Substitutions in a minibinder against a Papaver 3'-5' exonuclease domain-containing protein

The target was a 3'-5' exonuclease domain-containing protein from Papaver.

Target sequence: MTTTGVSIRDVPNYYPDTQEVYSVNFNGEQIRTVVTKNTSTVDHWIRSIYNDDIDFVDPLIVGFDVEWRPNFGGYDNRVATLQLCVGRRCLIFQIMYADKIPTSLRSFLENESLRFVGVGIGSDAYKLGGSYNTCVLKAVDLKDLAAEKYGRKELKNLGLMKLAQVVLGCGEIEKPEHITLSNWSQYHLTREQIQYACVDAYVSFKIGKQLLDLFGPYPGSMLG

Starting binder sequence: MTDEELKKELRSLTLTEGERRELFKKYGLNTPEQQELFNRLVDEQAEKDIPDMVKRLQKTKDPEVRDLIKLHFVVMVQHSADLAIKKIRNQ

Co-folded model of the target and the binder:
């Protein structure tokens, strides 16, 4: 059975003053998505990741993405949103509206046991650092990882969704231009923005997980 | 291309007899029972994976993406061989 498209629906939210909670459907997979400006909510989300049995997975893979408002004169706008995805759990942190960058988030991004994955993640992490003085210690660019693991340099030219076709078997995913060019600095993100931000982080997580599960972090060491 | 033609092509991308012999030698799978178990584990996993690979190939006409999907299948077969060797040696 083939499911296509992406959708979003409300789910029960017991803390509506500090967060929005959605279920984002991607090809029949449901991703619990928390949208917040609140530092305590970010702390709680991170704690829940550490409390999961994911600790048995070596290393822990985190899908990573950022968004910012397009501008008239280039890319001087700071990062507006930070997206983190582990398994079926996604955080969309509207970081530009936060009182401070939580210590738990700084520690999470700098954790040597984690691998943050995305296409073009080096540029994204650099911009996040310039905006908020953060450091993503272990960033892995998915197009570089795929090119290395498959021995094919042309993979360095693929965007996220084409790489998803190869690695995950996803159908073509429509990338709406109006969402890419939307105002990510809006105080209230639209459902379309939330949907897009979640899917990019989730797909990044899935590709990174698949590549590291298939190849492992060490060539041939299982056999040698 | 028909699904059956794609399945035949994918089956041709699995480990050859020569490649299997080299793995048996390298990792000490020296008994017929070990070698038969290796072949069964790898072949069964490849047959389970093939329908999904066919579906992926039918979703795109881009010859470069199609070539990469076939490469992905080859990598999946190599991974299943690694797991089979680990399982047999841990008996």
């Amino acid at each position: 059975m083939t499911t296509t498209g992406v959708s979003i629906r409300d789910v029960p939210n017991y803390y509506p003053d500090t967060q929005e909670v959605y279920s984002v459907n991607f090809n029949g997979e449901q991703i619990r998505t928390v949208v917040t400006k609140n530092t305590s909510t970010v702390d709680h989300w991170i704690r829940s990741i550490y409390n999961d049995d994911i600790d048995f997975v070596d290393p822990l893979i985190v899908g990573f993405d950022v968004e910012w408002r397009p501008n008239f004169g280039g890319y001087d706008n700071r990062v507006a949103t930070l997206q983190l995805c582990v398994g079926r759990r996604c955080l969309i942190f509207q970081i530009m509206y936060a009182d401070k960058i939580p210590t738990s988030l700084r520690s999470f991004l700098e954790n040597e046991s984690l691998r943050f994955v995305g296409v073009g993640i080096g540029s994204d992490a650099y911009k996040l650092g310039g905006s908020y003085n953060t450091c993503v210690l272990k960033a892995v660019d998915l197009k570089d990882l795929a090119a290395e693991k498959y021995g094919r340099k042309e993979l360095k030219n693929l965007g996220l969704m084409k790489l998803a076709q190869v690695v995950l078997g996803c159908g073509e995913i429509e990338k709406p231009e109006h969402i890419t060019l939307s105002n990510w600095s809006q105080y209230h993100l639209t459902r379309e923005q939330i949907q897009y931000a979640c899917v990019d982080a989730y797909v990044s997580f899935k590709i990174g997980k698949q590549l590291l599960d298939l190849f492992g972090p060490y060539p041939g060491s299982m056999l040698g | 291309m028909t699904d059956e033609e794609l399945k035949k092509e994918l089956r041709s991308l699995t480990l050859t007899e020569g490649e299997r012999r080299e793995l048996f030698k390298k990792y000490g799978l020296n008994t017929p029972e070990q070698q038969e178990l290796f072949n069964r584990l790898v072949d069964e996993q490849a047959e389970k994976d093939i329908p999904d690979m066919v579906k992926r190939l039918q979703k795109t006409k881009d010859p470069e993406v199609r070539d990469l999907i076939k490469l992905h299948f080859v990598v999946m077969v190599q991974h299943s061989a690694d797991l089979a060797i680990k399982k047999i040696r841990n008996q």

Every structure and outcome described here came from a model's prediction rather than from an experiment.

1. D to A at position 82, in the binder's fourth helix, left the ranking about the same. The aspartate had rested against target L223, whereas the alanine lay against target Y218 and M222. Binder Q78 also replaced binder Y27 on target L223. These contacts seemed to be an even trade, and the starting design was retained.

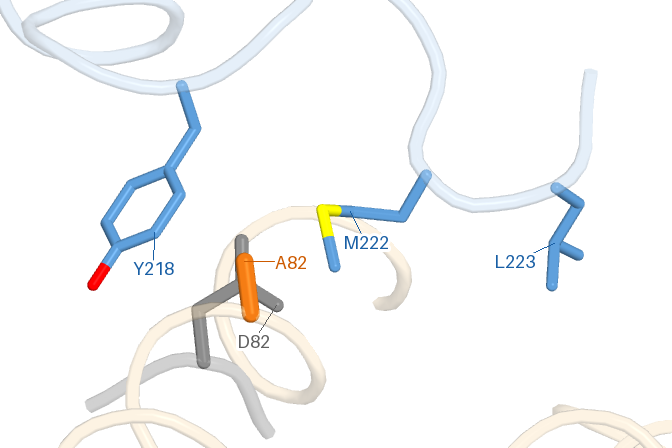
D to A at position 82, with the old side chain in gray, the new one in orange, and target Y218, M222 and L223 in blue. In every panel, a dashed line is a polar contact in that particular model; the text goes by what most predictions agree on, which may be fewer bonds.

2. K to V at position 59, in the third helix, was neither favored nor disfavored by the calculation. The lysine's hydrogen bond to the backbone of target G169 gave way to packing against target G171 and a main-chain hydrogen bond with target T2, which may have compensated. The substitution was not kept.

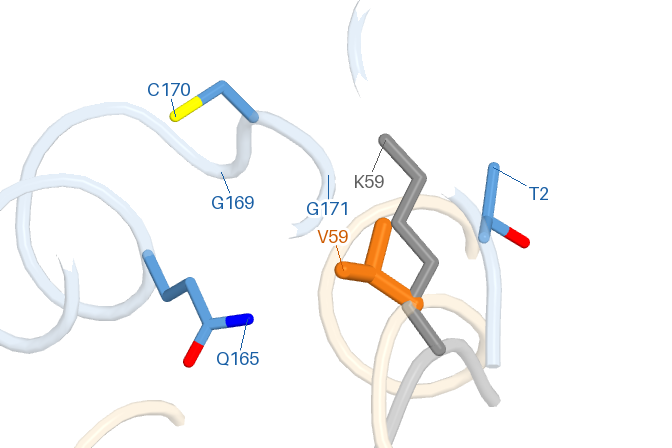
K to V at position 59, shown with target T2, G169 and G171.

3. With H to R at position 79, in the fourth helix, the mutant ranked higher and became the best design so far. Both side chains leaned on target L214, but the hydrogen bond moved from that residue's backbone to the backbone of target D213. Binder L83 and K86 also met target Y218. Arginine's long reach and strong hydrogen-bond donors plausibly suited this end of a target helix, where backbone carbonyls are often exposed.

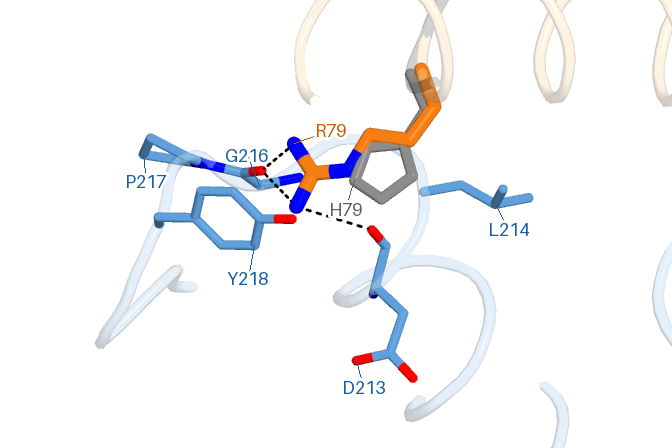
H to R at position 79, shown with target D213, L214 and Y218.

4. H to M at position 72, in the fourth helix, was strongly disfavored and was dropped. The histidine had hydrogen-bonded to target Y150 and touched target V167, while the mutant could not be placed reliably on the target. Methionine lacks histidine's polar ring, so the loss of that bond was a possible cause.

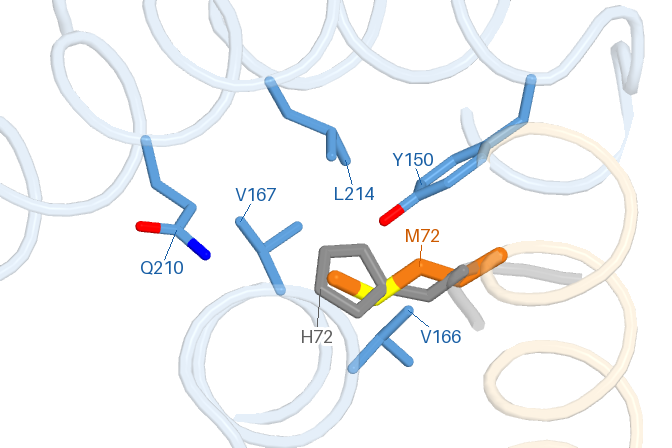
H to M at position 72, shown with target Y150 and V167.

5. V to L at position 75, also in the fourth helix, was predicted to bind worse, so valine stayed. Leucine met the same target rings, Y150 and F215, but binder R79 lost its bond to target D213, and binder H72 shifted its packing from target V167 to Y150. Leucine's shape may have unsettled its neighbors without reaching anything new.

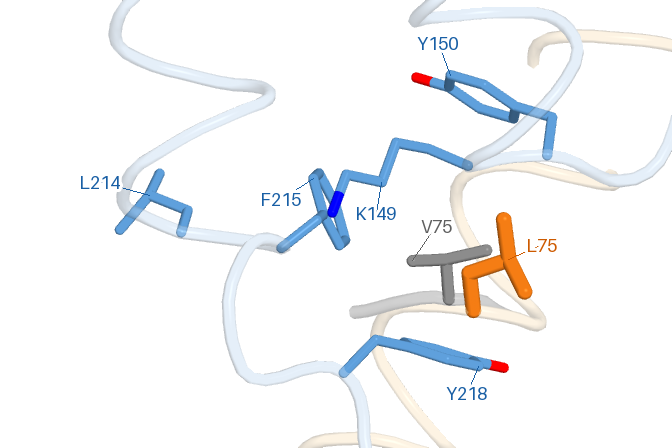
V to L at position 75, shown with target Y150, L214 and F215.

6. R to Y at position 79 ranked lower and was set aside. Tyrosine still lay against target L214 but made no hydrogen bond to target D213, and binder H72 parted from target V167. A new contact between binder V65 and target K162 apparently did not make up the difference.

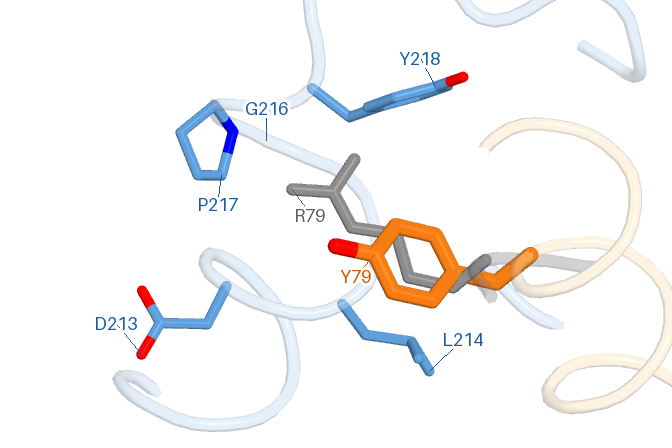
R to Y at position 79, shown with target D213 and L214.

7. R to F at position 79 was disfavored by the calculation, and arginine remained. The ring packed against target L214 and F215 but could not bond to the backbone of target D213. Binder E64 gained a salt bridge with target K162, while binder D67 lost its own with target R152. As with tyrosine, aromatic packing seemed a poor exchange for arginine's polar tip.

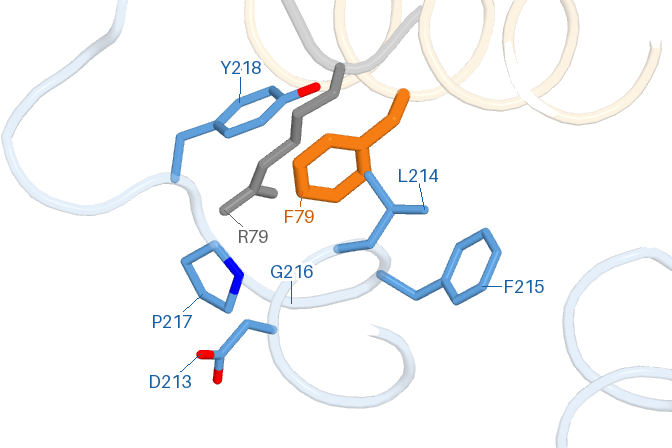
R to F at position 79, shown with target D213, L214 and F215.

8. The mutant carrying R to K at position 56, in the third helix, ranked far lower and was discarded. Arginine had hydrogen-bonded to the backbone of target V166 and V167 while lying across L168 and G169. With lysine, the model found no convincing arrangement of the complex. Positive charge alone was evidently not enough here.

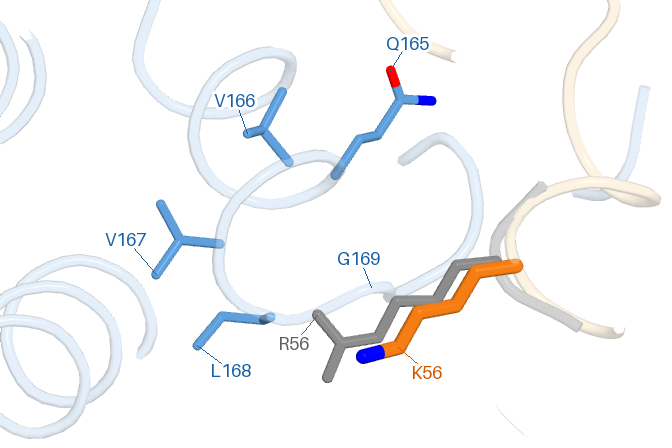
R to K at position 56, shown with target V166, V167, L168 and G169.

9. V to F at position 75 was predicted to bind better and joined R79 in the best design so far. Phenylalanine kept the contacts with target Y150 and F215 and also reached target L214, although binder L83 and K86 left target Y218. A broad, flat ring probably filled this aromatic and aliphatic patch more fully than valine or leucine had.

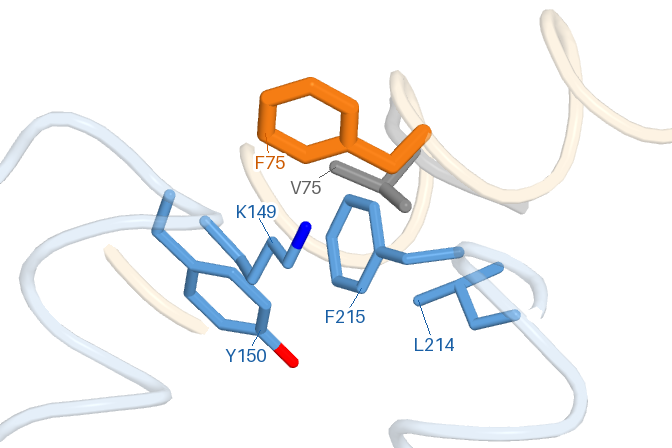
V to F at position 75, shown with target Y150, L214 and F215.

10. I to H at position 69, in the fourth helix, ranked lower and was not adopted. Isoleucine had only grazed target Q165 and V166, whereas histidine pressed against V166 and bonded to its backbone. However, binder R56 lost its bond to that same backbone, and binder L68 lost touch with target L155. The new bond may simply have displaced existing interactions.

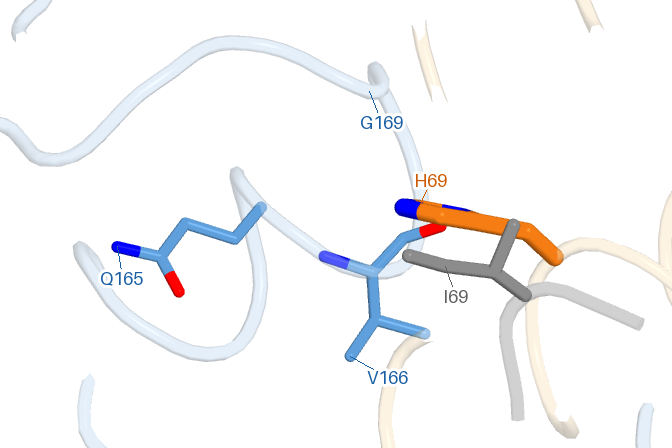
I to H at position 69, shown with target Q165, V166 and G169.

11. For F to M at position 75, predicted binding was much worse, and phenylalanine was kept. Methionine held on to target F215 but no longer met target Y150 or L214. Though hydrophobic, its slender, flexible chain seemed unable to span the patch that the ring had covered.

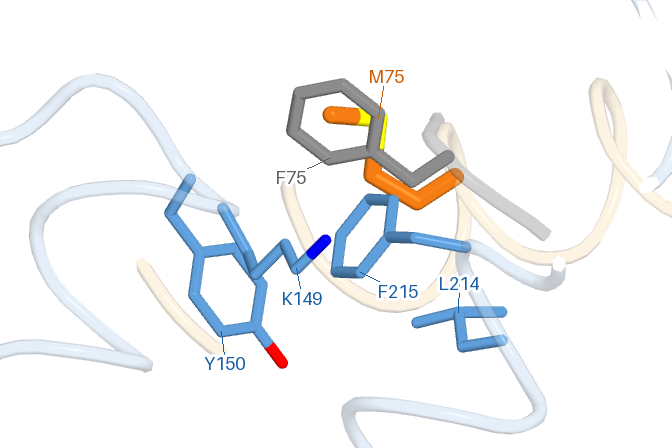
F to M at position 75, shown with target Y150, L214 and F215.

12. L to F at position 71, in the fourth helix, was heavily disfavored and went no further. Leucine had nestled against target Y150 and R152, and the mutant yielded no dependable model of the complex. The larger, rigid ring may not have fitted, but there were no trustworthy contacts to confirm this.

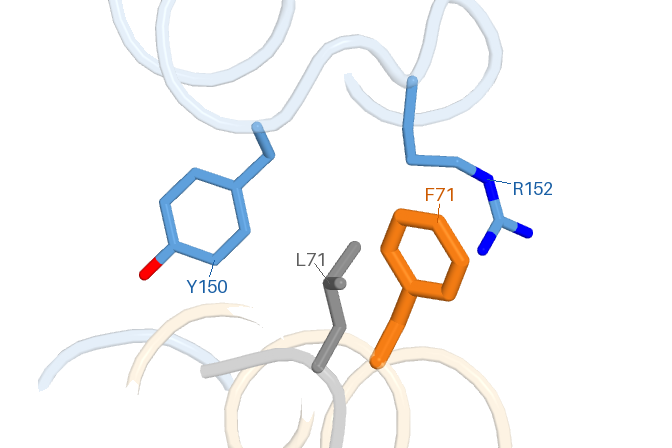
L to F at position 71, shown with target Y150 and R152.

13. R to W at position 56 ranked far higher and was carried forward with F75 and R79. Tryptophan gave up arginine's bonds to the backbone of target V166 and V167 and spread over target V167, L168 and G169. Binder H72 also gained packing against target Y150. Arginine and tryptophan both have a flat group that lysine lacks, which suggested that a broad face against this stretch mattered more than charge or hydrogen bonds.

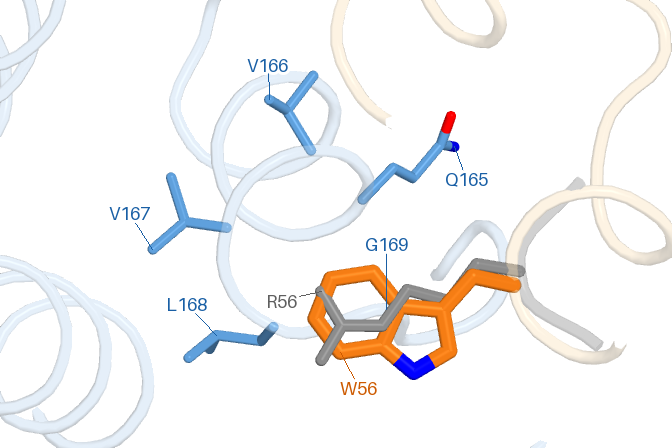
R to W at position 56, shown with target V167, L168 and G169.

14. H to Y at position 72 was predicted to bind far worse, so histidine stayed. Histidine had bonded to target Y150 while fitting against both that residue and target V167. The tyrosine mutant had no credible placement on the target. Together with the methionine result, this suggested a need for a compact polar ring with a particular bonding geometry.

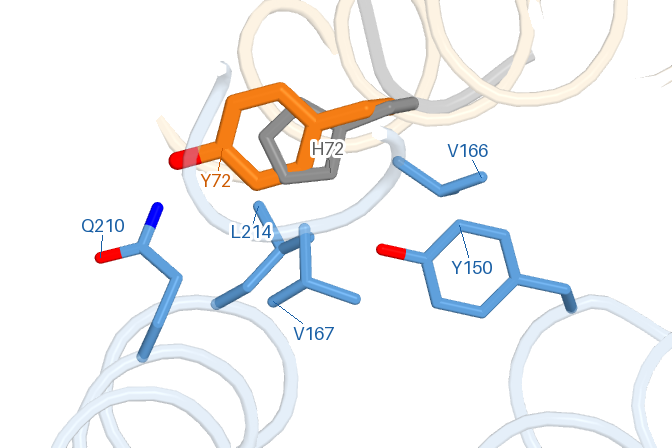
H to Y at position 72, laid onto the earlier design's pose, with target Y150, V167 and Q210.

15. With R to G at position 79, the mutant ranked lower and was passed over. Having no side chain, glycine made no lasting contact with the target, giving up both the bond to target D213 and the packing against target L214. Its flexibility might also have loosened the binder's helix.

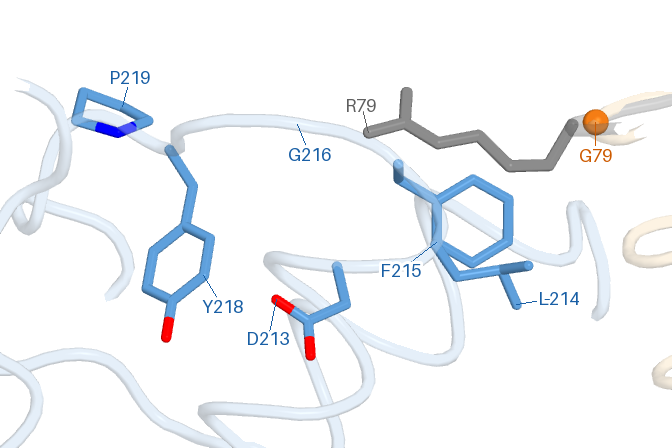
R to G at position 79, shown with target D213, L214 and F215.

16. R to L at position 79 was strongly disfavored by the calculation and was not kept. Leucine made no bond to target D213 and merely brushed target L214. In addition, binder F75 came away from target L214 and binder H72 from target V167. This wider disturbance could explain why leucine fared worse than glycine, despite a new hydrogen bond between binder T60 and target Q165.

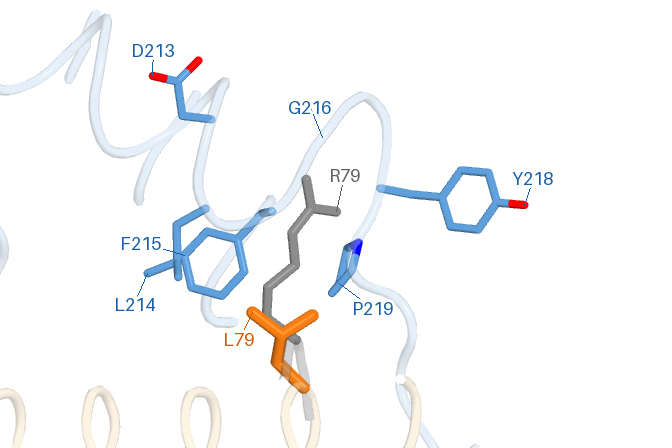
R to L at position 79, shown with target D213, L214 and F215.

17. F to R at position 75 ranked far lower, leaving the best design so far unchanged. Arginine still touched target Y150 and F215 and added a bond to the backbone of Y150, but it missed target L214, and binder L68 lost contact with target R152. Placing a charge on this largely nonpolar patch probably cost more than the bond returned.

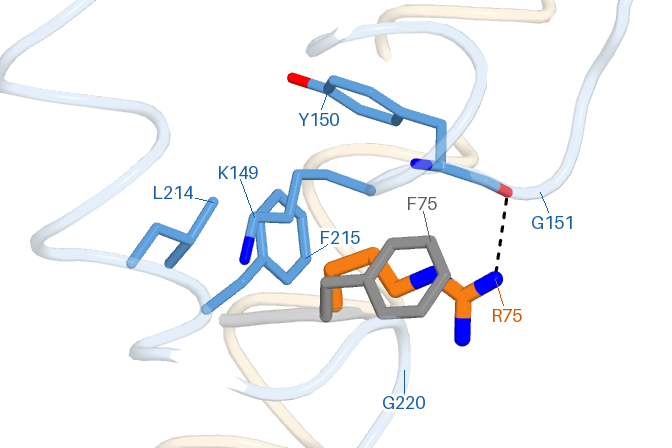
F to R at position 75, shown with target Y150, L214 and F215.

The best design overall combined R to W at position 56, V to F at position 75 and H to R at position 79. It ranked far higher than the starting design, and its interface was predicted with confidence.

Final binder sequence: MTDEELKKELRSLTLTEGERRELFKKYGLNTPEQQELFNRLVDEQAEKDIPDMVKWLQKTKDPEVRDLIKLHFVFMVQRSADLAIKKIRNQ

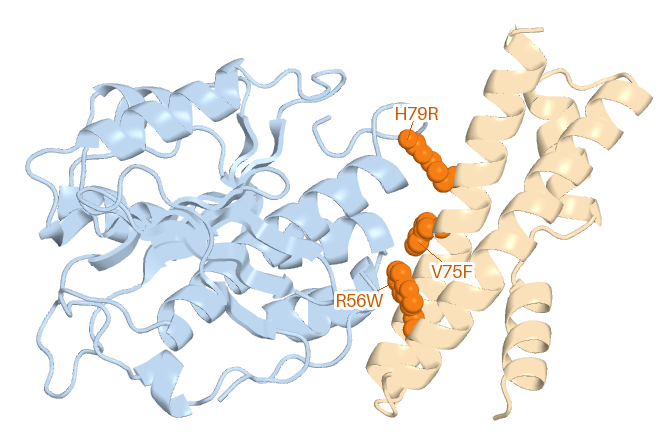
The whole final complex, with the target in pale blue, the binder in pale orange and the side chains that differ from the start as orange spheres.

The predictions favored an interface carried by the binder's third and fourth helices. Position 56 did best with a broad, flat tryptophan over target V167 to G169, and position 75 with a phenylalanine spanning target Y150, L214 and F215. Position 79 favored a long hydrogen-bond donor, arginine, reaching the backbone of target D213. Beside target Y150, the calculation preferred to keep the compact polar histidine at 72 and the aliphatic leucine at 71. Binder L68 added packing, and binder D62 and D67 formed salt bridges with target K162 and R152 respectively, though these positions were never varied. The substitutions tried at 59 and 82 made little difference.

The choices to avoid, by these predictions, were lysine at 56, histidine at 69, phenylalanine at 71, methionine or tyrosine at 72, and leucine, methionine or arginine at 75. At 79, tyrosine, phenylalanine, glycine and especially leucine were disfavored. A new hydrogen bond was no guarantee of a higher rank: the target appeared to reward flat rings on its nonpolar patches, provided that the polar contacts of binder H72 and R79 stayed in place.